Variants of a minibinder against a four-helix bundle protein

The target is a four-helix bundle protein from Bacteroidota, or possibly one domain of it: MNIDELKVRYKNWAISVILLTRKLPNEPEFKAARNQIVRSTPSTAANYRAACRGKSTPDFINKLKIVEEELDETMFWLEFIVALLPDIRTDMVPIYKEADELLSITVSSIKTARKNGK

The starting design is an 87-residue minibinder: SEEVKRILRAALNAKTDEELATALGSFFFYVFVAEPAEDRGKSVGDVFTPEEAQAHFERLRSRALKAVPKYGPFFKAALAKLLRKLQ

This is the structural model for those sequences.
């Protein structure tokens, strides 16, 4: 899968997460989870795009580490939401599965960059 | 539901970030893995080897541990609310 396809994939995933948050009840715990997700999820896609524009291996790796952190944070909040609201599980499963795949791709990309010594 | 209540009480009684993360990981594992299997008439052992189940739990726990230092009191408040609804 090429870099342009991955940019679209991260972006589409981010949109799907944001749309999911619209289904959350108006309770303090869900409002707080939504606020964190609204910050971390777009940051994931934006930092992936920034990594692709990087001119050095250290910059590329640093940006991907940010992507990894923001993905991981978003996945935590998705887990928290489902635990408190199991009825949303059906809507959540494909979104969470995509997040897990993107996380694996991010980790693999970091490993490849370190191995190639760029 | 008795298993969920037990897990929620463990989370509320957690004295360290590690204890809270373990309880959260157990809660997430129950909701993501155990409950769906039970809904299909199965157990966790019917779906995963012990090694697979432990690995899944550890991923959930590890992720929770990263969030707990900043959000621990918030998680406890949310879980206390959930426990009251279940009683």
């Amino acid at each position: 899968m090429n870099i342009d396809e991955l940019k679209v994939r991260y972006k589409n995933w981010a949109i799907s997460v944001i749309l999911l948050t619209r289904k959350l009840p108006n309770e303090p715990e869900f409002k707080a989870a939504r606020n964190q997700i609204v910050r971390s999820t777009p940051s994931t896609a934006a930092n992936y795009r920034a990594a692709c524009r990087g001119k050095s291996t250290p910059d590329f790796i640093n940006k991907l580490k940010i992507v990894e952190e923001e993905l991981d944070e978003t996945m935590f909040w998705l887990e928290f939401i489902v635990a408190l609201l199991p009825d949303i599980r059906t809507d959540m499963v494909p979104i969470y599965k995509e997040a897990d795949e993107l996380l694996s791709i991010t980790v693999s990309s970091i490993k490849t960059a370190r191995k190639n010594g760029k | 539901s008795e298993e969920v209540k037990r897990i929620l009480r463990a989370a509320l009684n957690a004295k360290t970030d590690e204890e809270l993360a373990t309880a959260l990981g157990s809660f997430f594992f129950y909701v993501f893995v155990a409950e769906p299997a039970e809904d299909r008439g199965k157990s966790v052992g019917d779906v995963f080897t012990p090694e697979e189940a432990q690995a899944h739990f550890e991923r959930l726990r590890s992720r929770a541990l990263k969030a707990v230092p900043k959000y621990g009191p918030f998680f406890k408040a949310a879980l206390a609310k959930l426990l009251r609804k279940l009683q």

The binder lays its second and third helices across a largely helical site. At the center, binder F28, Y71, F74 and F75 cover the aromatic patch formed by target F76, W77 and F80. Next to it, binder F27, V31, F32 and L82 meet a nonpolar stretch at target V82, A83 and L84. Salt bridges surround this core, linking binder R63 to target D72 and E79, binder K66 to target D72, binder K81 to target E27 and E29, and binder E35 to target R89.

All structures and binding effects here are computed, and would need confirming by experiment. Each variant is made from the running best, initially the starting design, and compared with it.

1. We begin with A78M, in binder helix 3, and predicted binding worsens. The alanine only grazes target E29, F80 and L84. Methionine settles more fully against target E29 and F80 but no longer reaches L84. The added contact brings no benefit, which suggests that there is little room for a long side chain here.

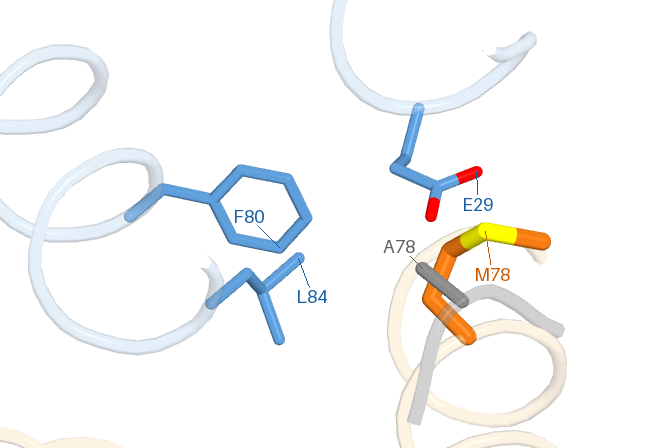
Close-up of A78M, with the old side chain in gray, the new one in orange, and target E29, F80 and L84 in blue. Dashes in these pictures mark polar contacts in a single prediction; the text follows the consensus of the predictions, so the two can differ.

2. If R63W is introduced in helix 3, the prediction is a severe impairment of binding. Arginine lies along target D72, M75, F76 and E79 and pairs its charge with both acids. With tryptophan, the binder cannot be placed reliably, so there are no new contacts to read. A bulky neutral ring is presumably a poor substitute for a flexible cation between carboxylates.

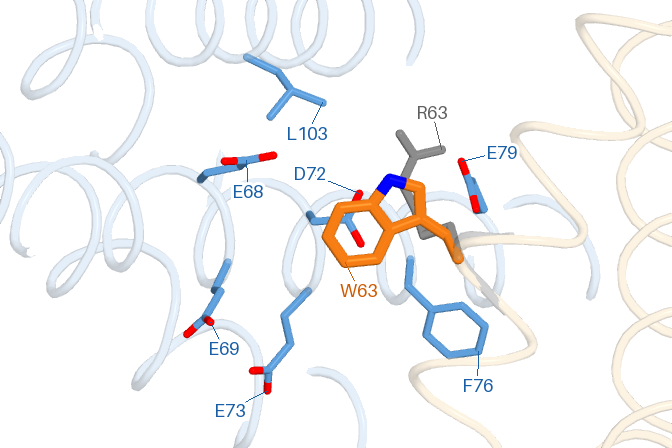
R63W laid onto the earlier design's pose, with target residues including D72, F76 and E79.

3. Against the running best, P36G in helix 2 is predicted to give a poorer binder. The proline just brushes target R89, yet the glycine variant has no well-defined position on the target. So light a contact hardly explains the loss. Exchanging the most constrained residue for the most flexible may loosen the backbone beside binder E35, which pairs with that arginine.

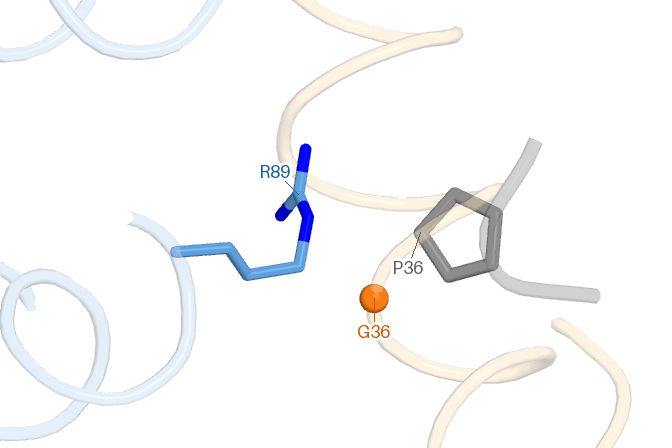
Close-up of P36G with target R89.

4. Following L79Q in helix 3, the modelled complex shows impaired binding. The leucine makes only glancing contact with target L84, and with glutamine the arrangement of the complex becomes uncertain. I suspect the leucine supports the binder's own hydrophobic packing, which a polar amide would do less well.

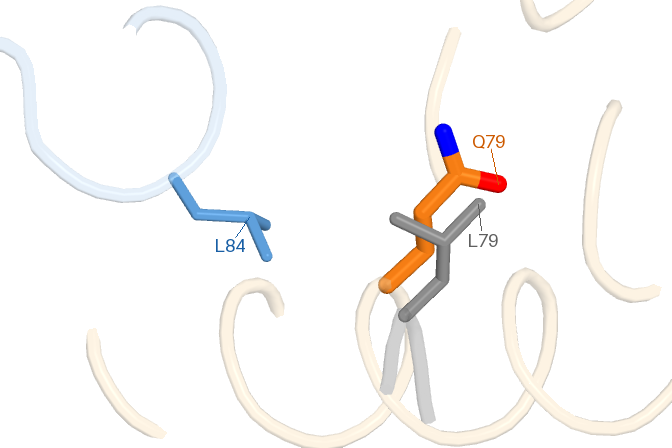
Close-up of L79Q with target L84.

5. F28N, in helix 2, yields a binder expected to grip the target less firmly. The phenyl ring rests on target F76, E79, F80 and A83, whereas asparagine only skims them. Elsewhere, binder A78 closes onto target E29 and F80, while binder F74 comes off target F80. A short polar side chain probably leaves this mostly nonpolar surface poorly covered.

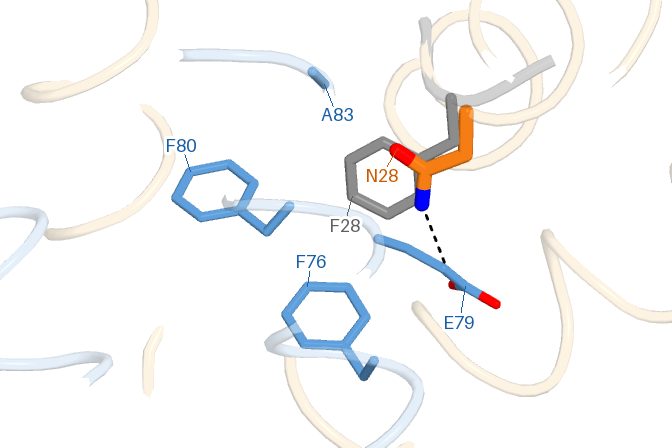
Close-up of F28N with target F76, E79, F80 and A83.

6. As for P36W, predicted binding suffers. For all its size, tryptophan touches target R89 as lightly as proline does, and binder V31 loses its contact with target V82. Since both glycine and tryptophan fall short, the useful property here may be proline's effect on the local backbone.

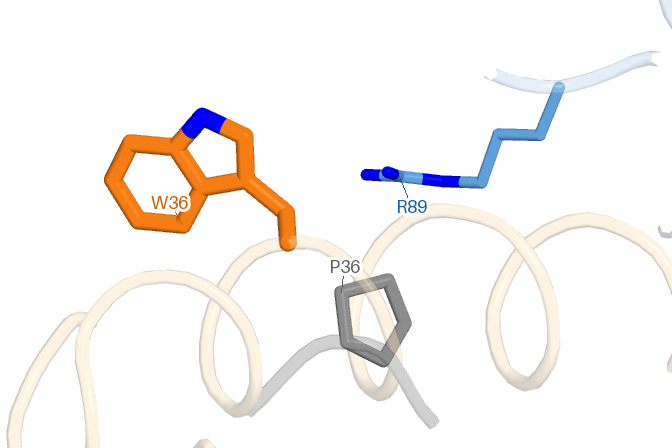
P36W with target R89, the old binder laid onto the new pose.

7. The change here is R63H, and computed binding worsens sharply. The arginine's salt bridges to target D72 and E79 give way to a complex too uncertain to interpret. Histidine is shorter and mostly uncharged at neutral pH, so it likely supplies neither the reach nor the charge to span those acids.

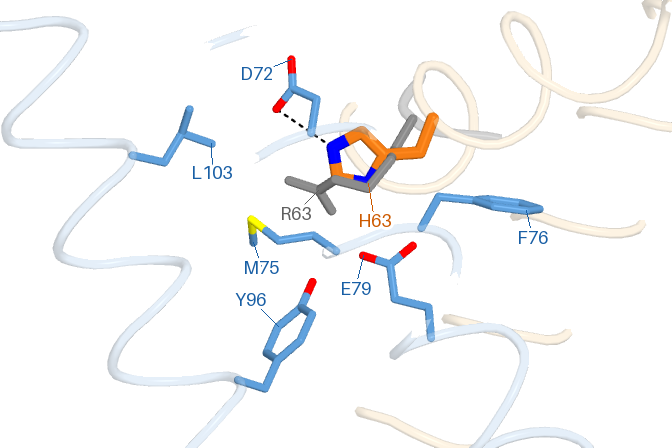
Close-up of R63H with target residues including D72, M75, F76 and E79.

8. If we introduce R63Y, binding is expected to be greatly impaired. No dependable binding geometry emerges to compare with the arginine's seat on target M75 and F76. Tyrosine could in principle donate a hydrogen bond to a carboxylate, but that seems inadequate to replace ion pairs with target D72 and E79.

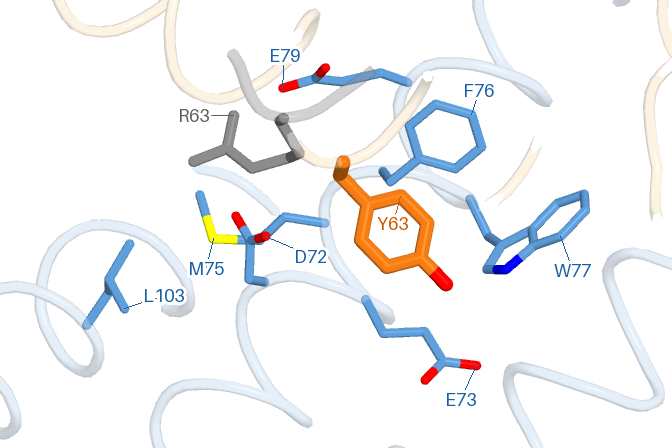
Close-up of R63Y with target residues including D72, M75, F76 and E79.

9. Compared with the running best, R63F is predicted to make a far poorer binder. Phenylalanine might seem a natural partner for target M75 and F76, which the arginine lies against, but it offers the flanking acids no charge. The binder's placement is again unresolved. The common thread appears to be the loss of a long, positive side chain.

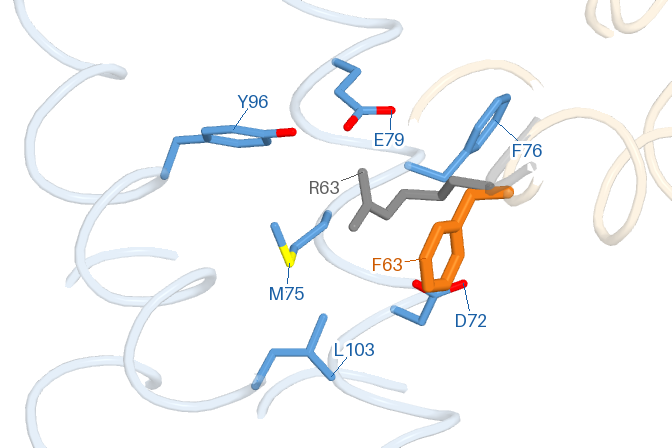
R63F laid onto the earlier design's pose, with target residues including D72, M75, F76 and E79.

10. After A64Y in helix 3, the complex shows much weaker computed binding. The alanine's methyl group sits directly against target F76, and the tyrosine variant gives no trustworthy arrangement. The simplest reading is steric: the helices approach too closely here to admit a ring.

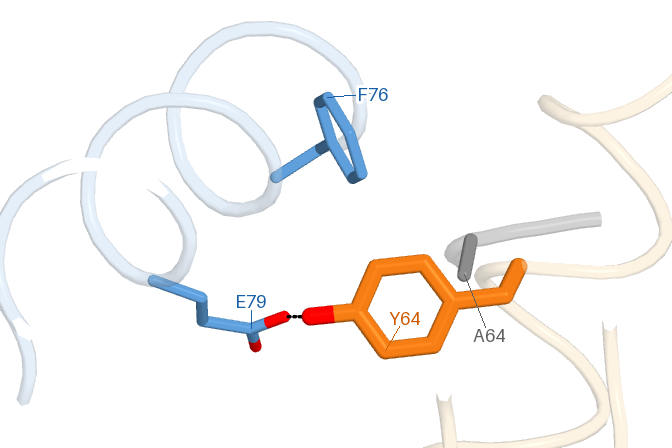
Close-up of A64Y with target F76 and E79.

11. F27L, in helix 2, yields a binder predicted to grip the target far more firmly. Both side chains rest on target A83, so the local contact does not explain the gain. The difference appears in helix 3, where binder A78 now nestles against target F80 and L84. Perhaps the smaller leucine lets the binder's helices seat more snugly. F27L is carried forward in the new running best.

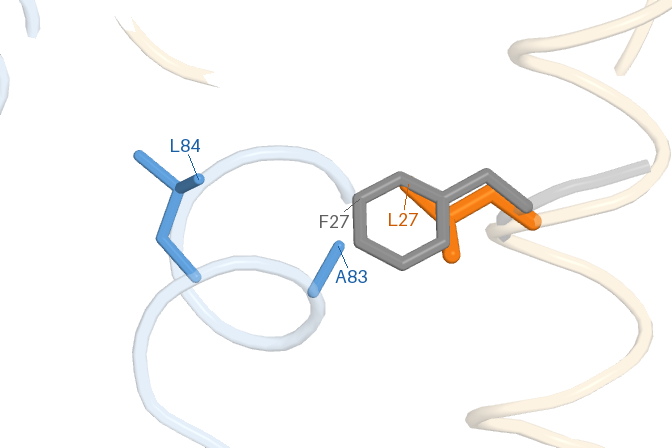
Close-up of F27L with target A83 and L84.

12. With R63Y, now on the L27 background, predicted binding suffers badly. This time the contacts can be read. Tyrosine stays against target D72 and F76 but gives up the arginine's contact with target M75 and its salt bridges to D72 and E79. A bridge that the running best makes from binder D39 to target R89 also disappears. The ring can evidently be accommodated, which strengthens the case that the missing charge matters.

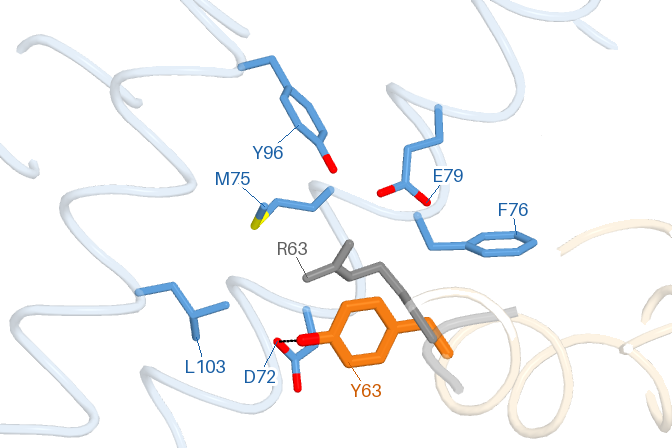
Close-up of R63Y with target D72, M75, F76, E79, Y96 and L103.

13. Turning to F28L, we find modelled binding much worse. Leucine keeps the ring's contacts with target F76 and E79 but not those with F80 and A83. Binder L24 picks up target F80, while the bridge from binder D39 to target R89 is lost. Taken with F28N, this suggests that the position needs the breadth of an aromatic ring as well as its hydrophobicity.

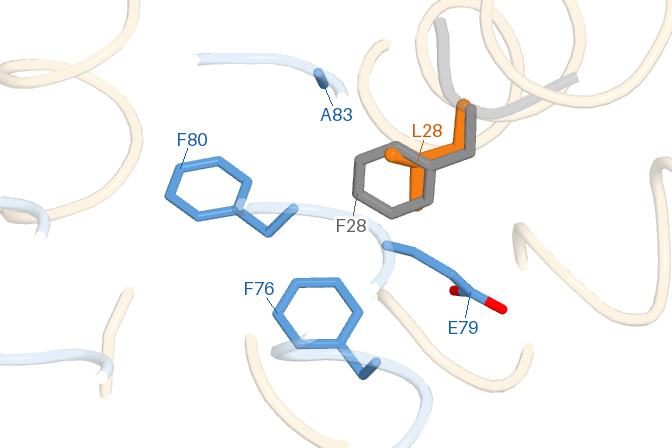
Close-up of F28L with target F76, E79, F80 and A83.

14. If K81Y is made in helix 3, the computed result is a large loss of binding. Lysine lies against target E29 and pairs with both that glutamate and target E27 in the adjoining loop. Tyrosine retains only a faint touch on target E29. This acidic edge of the site appears to call for a positive partner.

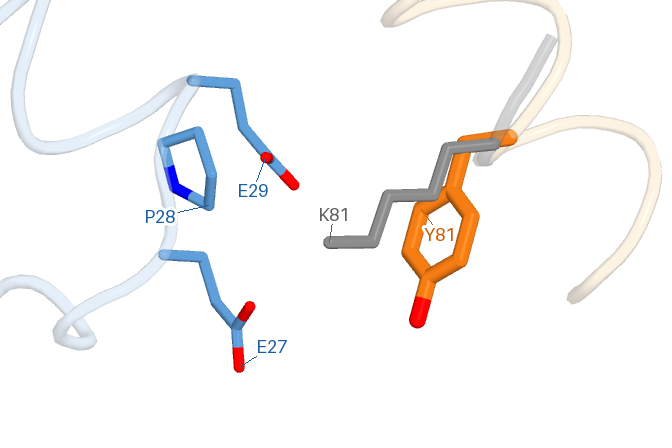
Close-up of K81Y with target E27, P28 and E29.

15. Relative to the running best, A78R is predicted to leave a much poorer binder. The alanine now fits against target E29, F80 and L84. Arginine keeps target E29 and F80 and even forms a salt bridge to E29, and binder F32 gains contact with target M92. However, the arginine misses target L84, and binder F74 loses target F80. As with methionine, bulk seems to disturb a close fit, at a cost that the new ion pair does not repay.

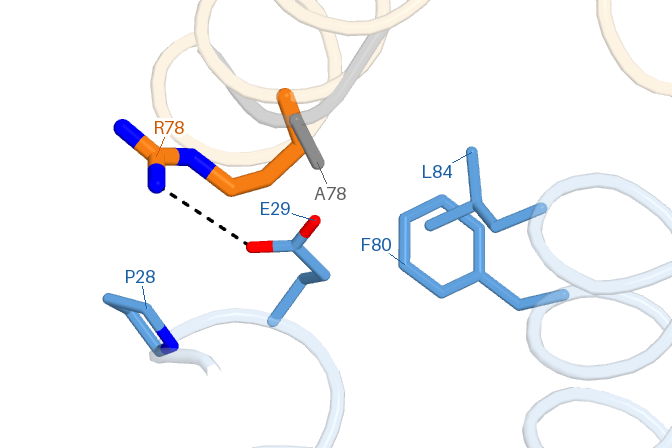
Close-up of A78R with target P28, E29, F80 and L84.

16. Following L24I in helix 2, the complex shows greatly impaired predicted binding. Leucine has no consistent contact with the target, and isoleucine merely grazes target F76. The losses lie elsewhere: binder F32 leaves target E79, binder A64 leaves target F76, and binder D39 no longer pairs with target R89. Moving the branch to the beta carbon, which is less comfortable in a helix, may shift the binder's internal packing.

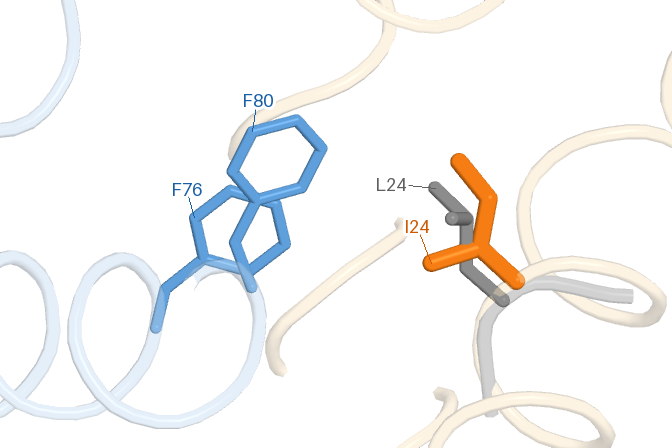
Close-up of L24I with target F76 and F80.

17. F32E, in helix 2, gives a binder expected to hold the target more firmly. Phenylalanine lies against target E79, V82 and Y96, while glutamate scarcely reaches Y96. Binder R63 regains close packing against target E79, although binder D39 loses its bridge to target R89 and binder A78 eases off target L84. The contacts do not readily explain the gain, though removing the ring may let target E79 sit better against the arginine. F32E joins F27L in the running best.

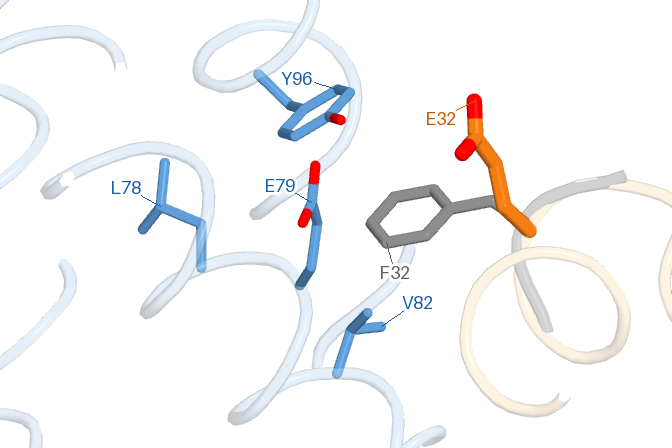
Close-up of F32E with target L78, E79, V82 and Y96.

18. In the case of D39E in helix 2, predicted binding is essentially unaffected. The aspartate has no persistent target contact in this background, and the longer glutamate reaches target R89 to form a salt bridge. An ion pair at the rim may gain little once desolvation and side-chain ordering are paid for. The change is not carried forward.

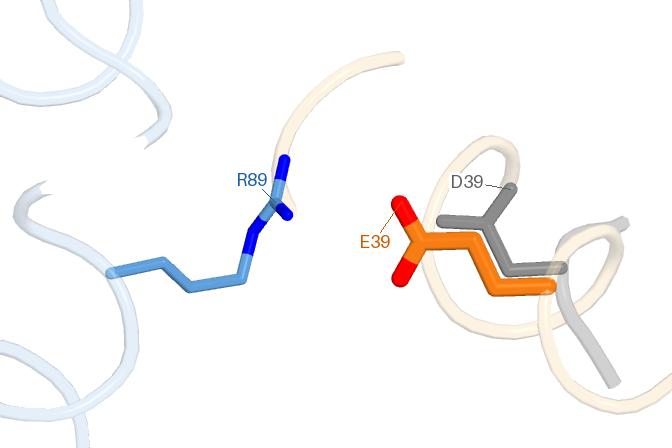
Close-up of D39E with target R89.

The best design overall carries F27L and F32E. Its interface is modelled with confidence, and it is predicted to bind far better than the starting design.

Its sequence is: SEEVKRILRAALNAKTDEELATALGSLFFYVEVAEPAEDRGKSVGDVFTPEEAQAHFERLRSRALKAVPKYGPFFKAALAKLLRKLQ

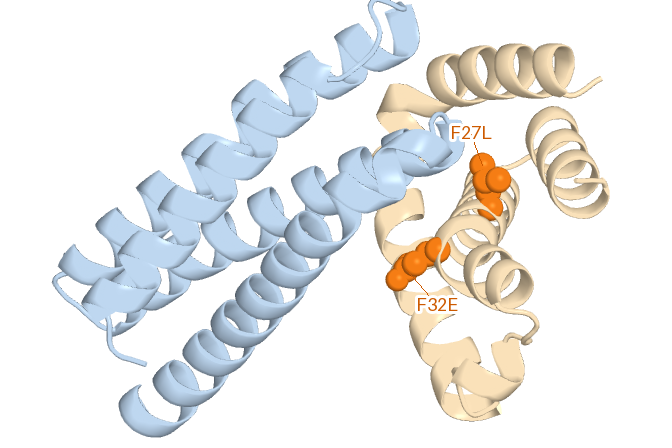
The whole final complex, with the target in pale blue, the binder in pale orange, and the side chains changed by F27L and F32E as orange spheres.

For this target, the predictions favor an aromatic center flanked by positive charges. Binder F28 spans target F76, E79, F80 and A83, and neither asparagine nor leucine replaces it. Binder Y71, F74 and F75 complete the cover of the aromatic patch, although no variant tests them. Binder R63 should remain to pair with target D72 and E79, and binder K81 with target E27 and E29. Every ring tried at either position is predicted to cost a great deal.

Where the helices come close, at binder positions 64 and 78, the predictions favor alanine over the larger residues tried, even one that adds a salt bridge. They prefer leucine to phenylalanine at binder position 27 and, by a smaller margin, glutamate to phenylalanine at 32, while aspartate and glutamate serve about equally at 39. They also favor keeping binder L24, P36 and L79, where substitutions weaken modelled binding even though the residues they replace make little or no direct contact.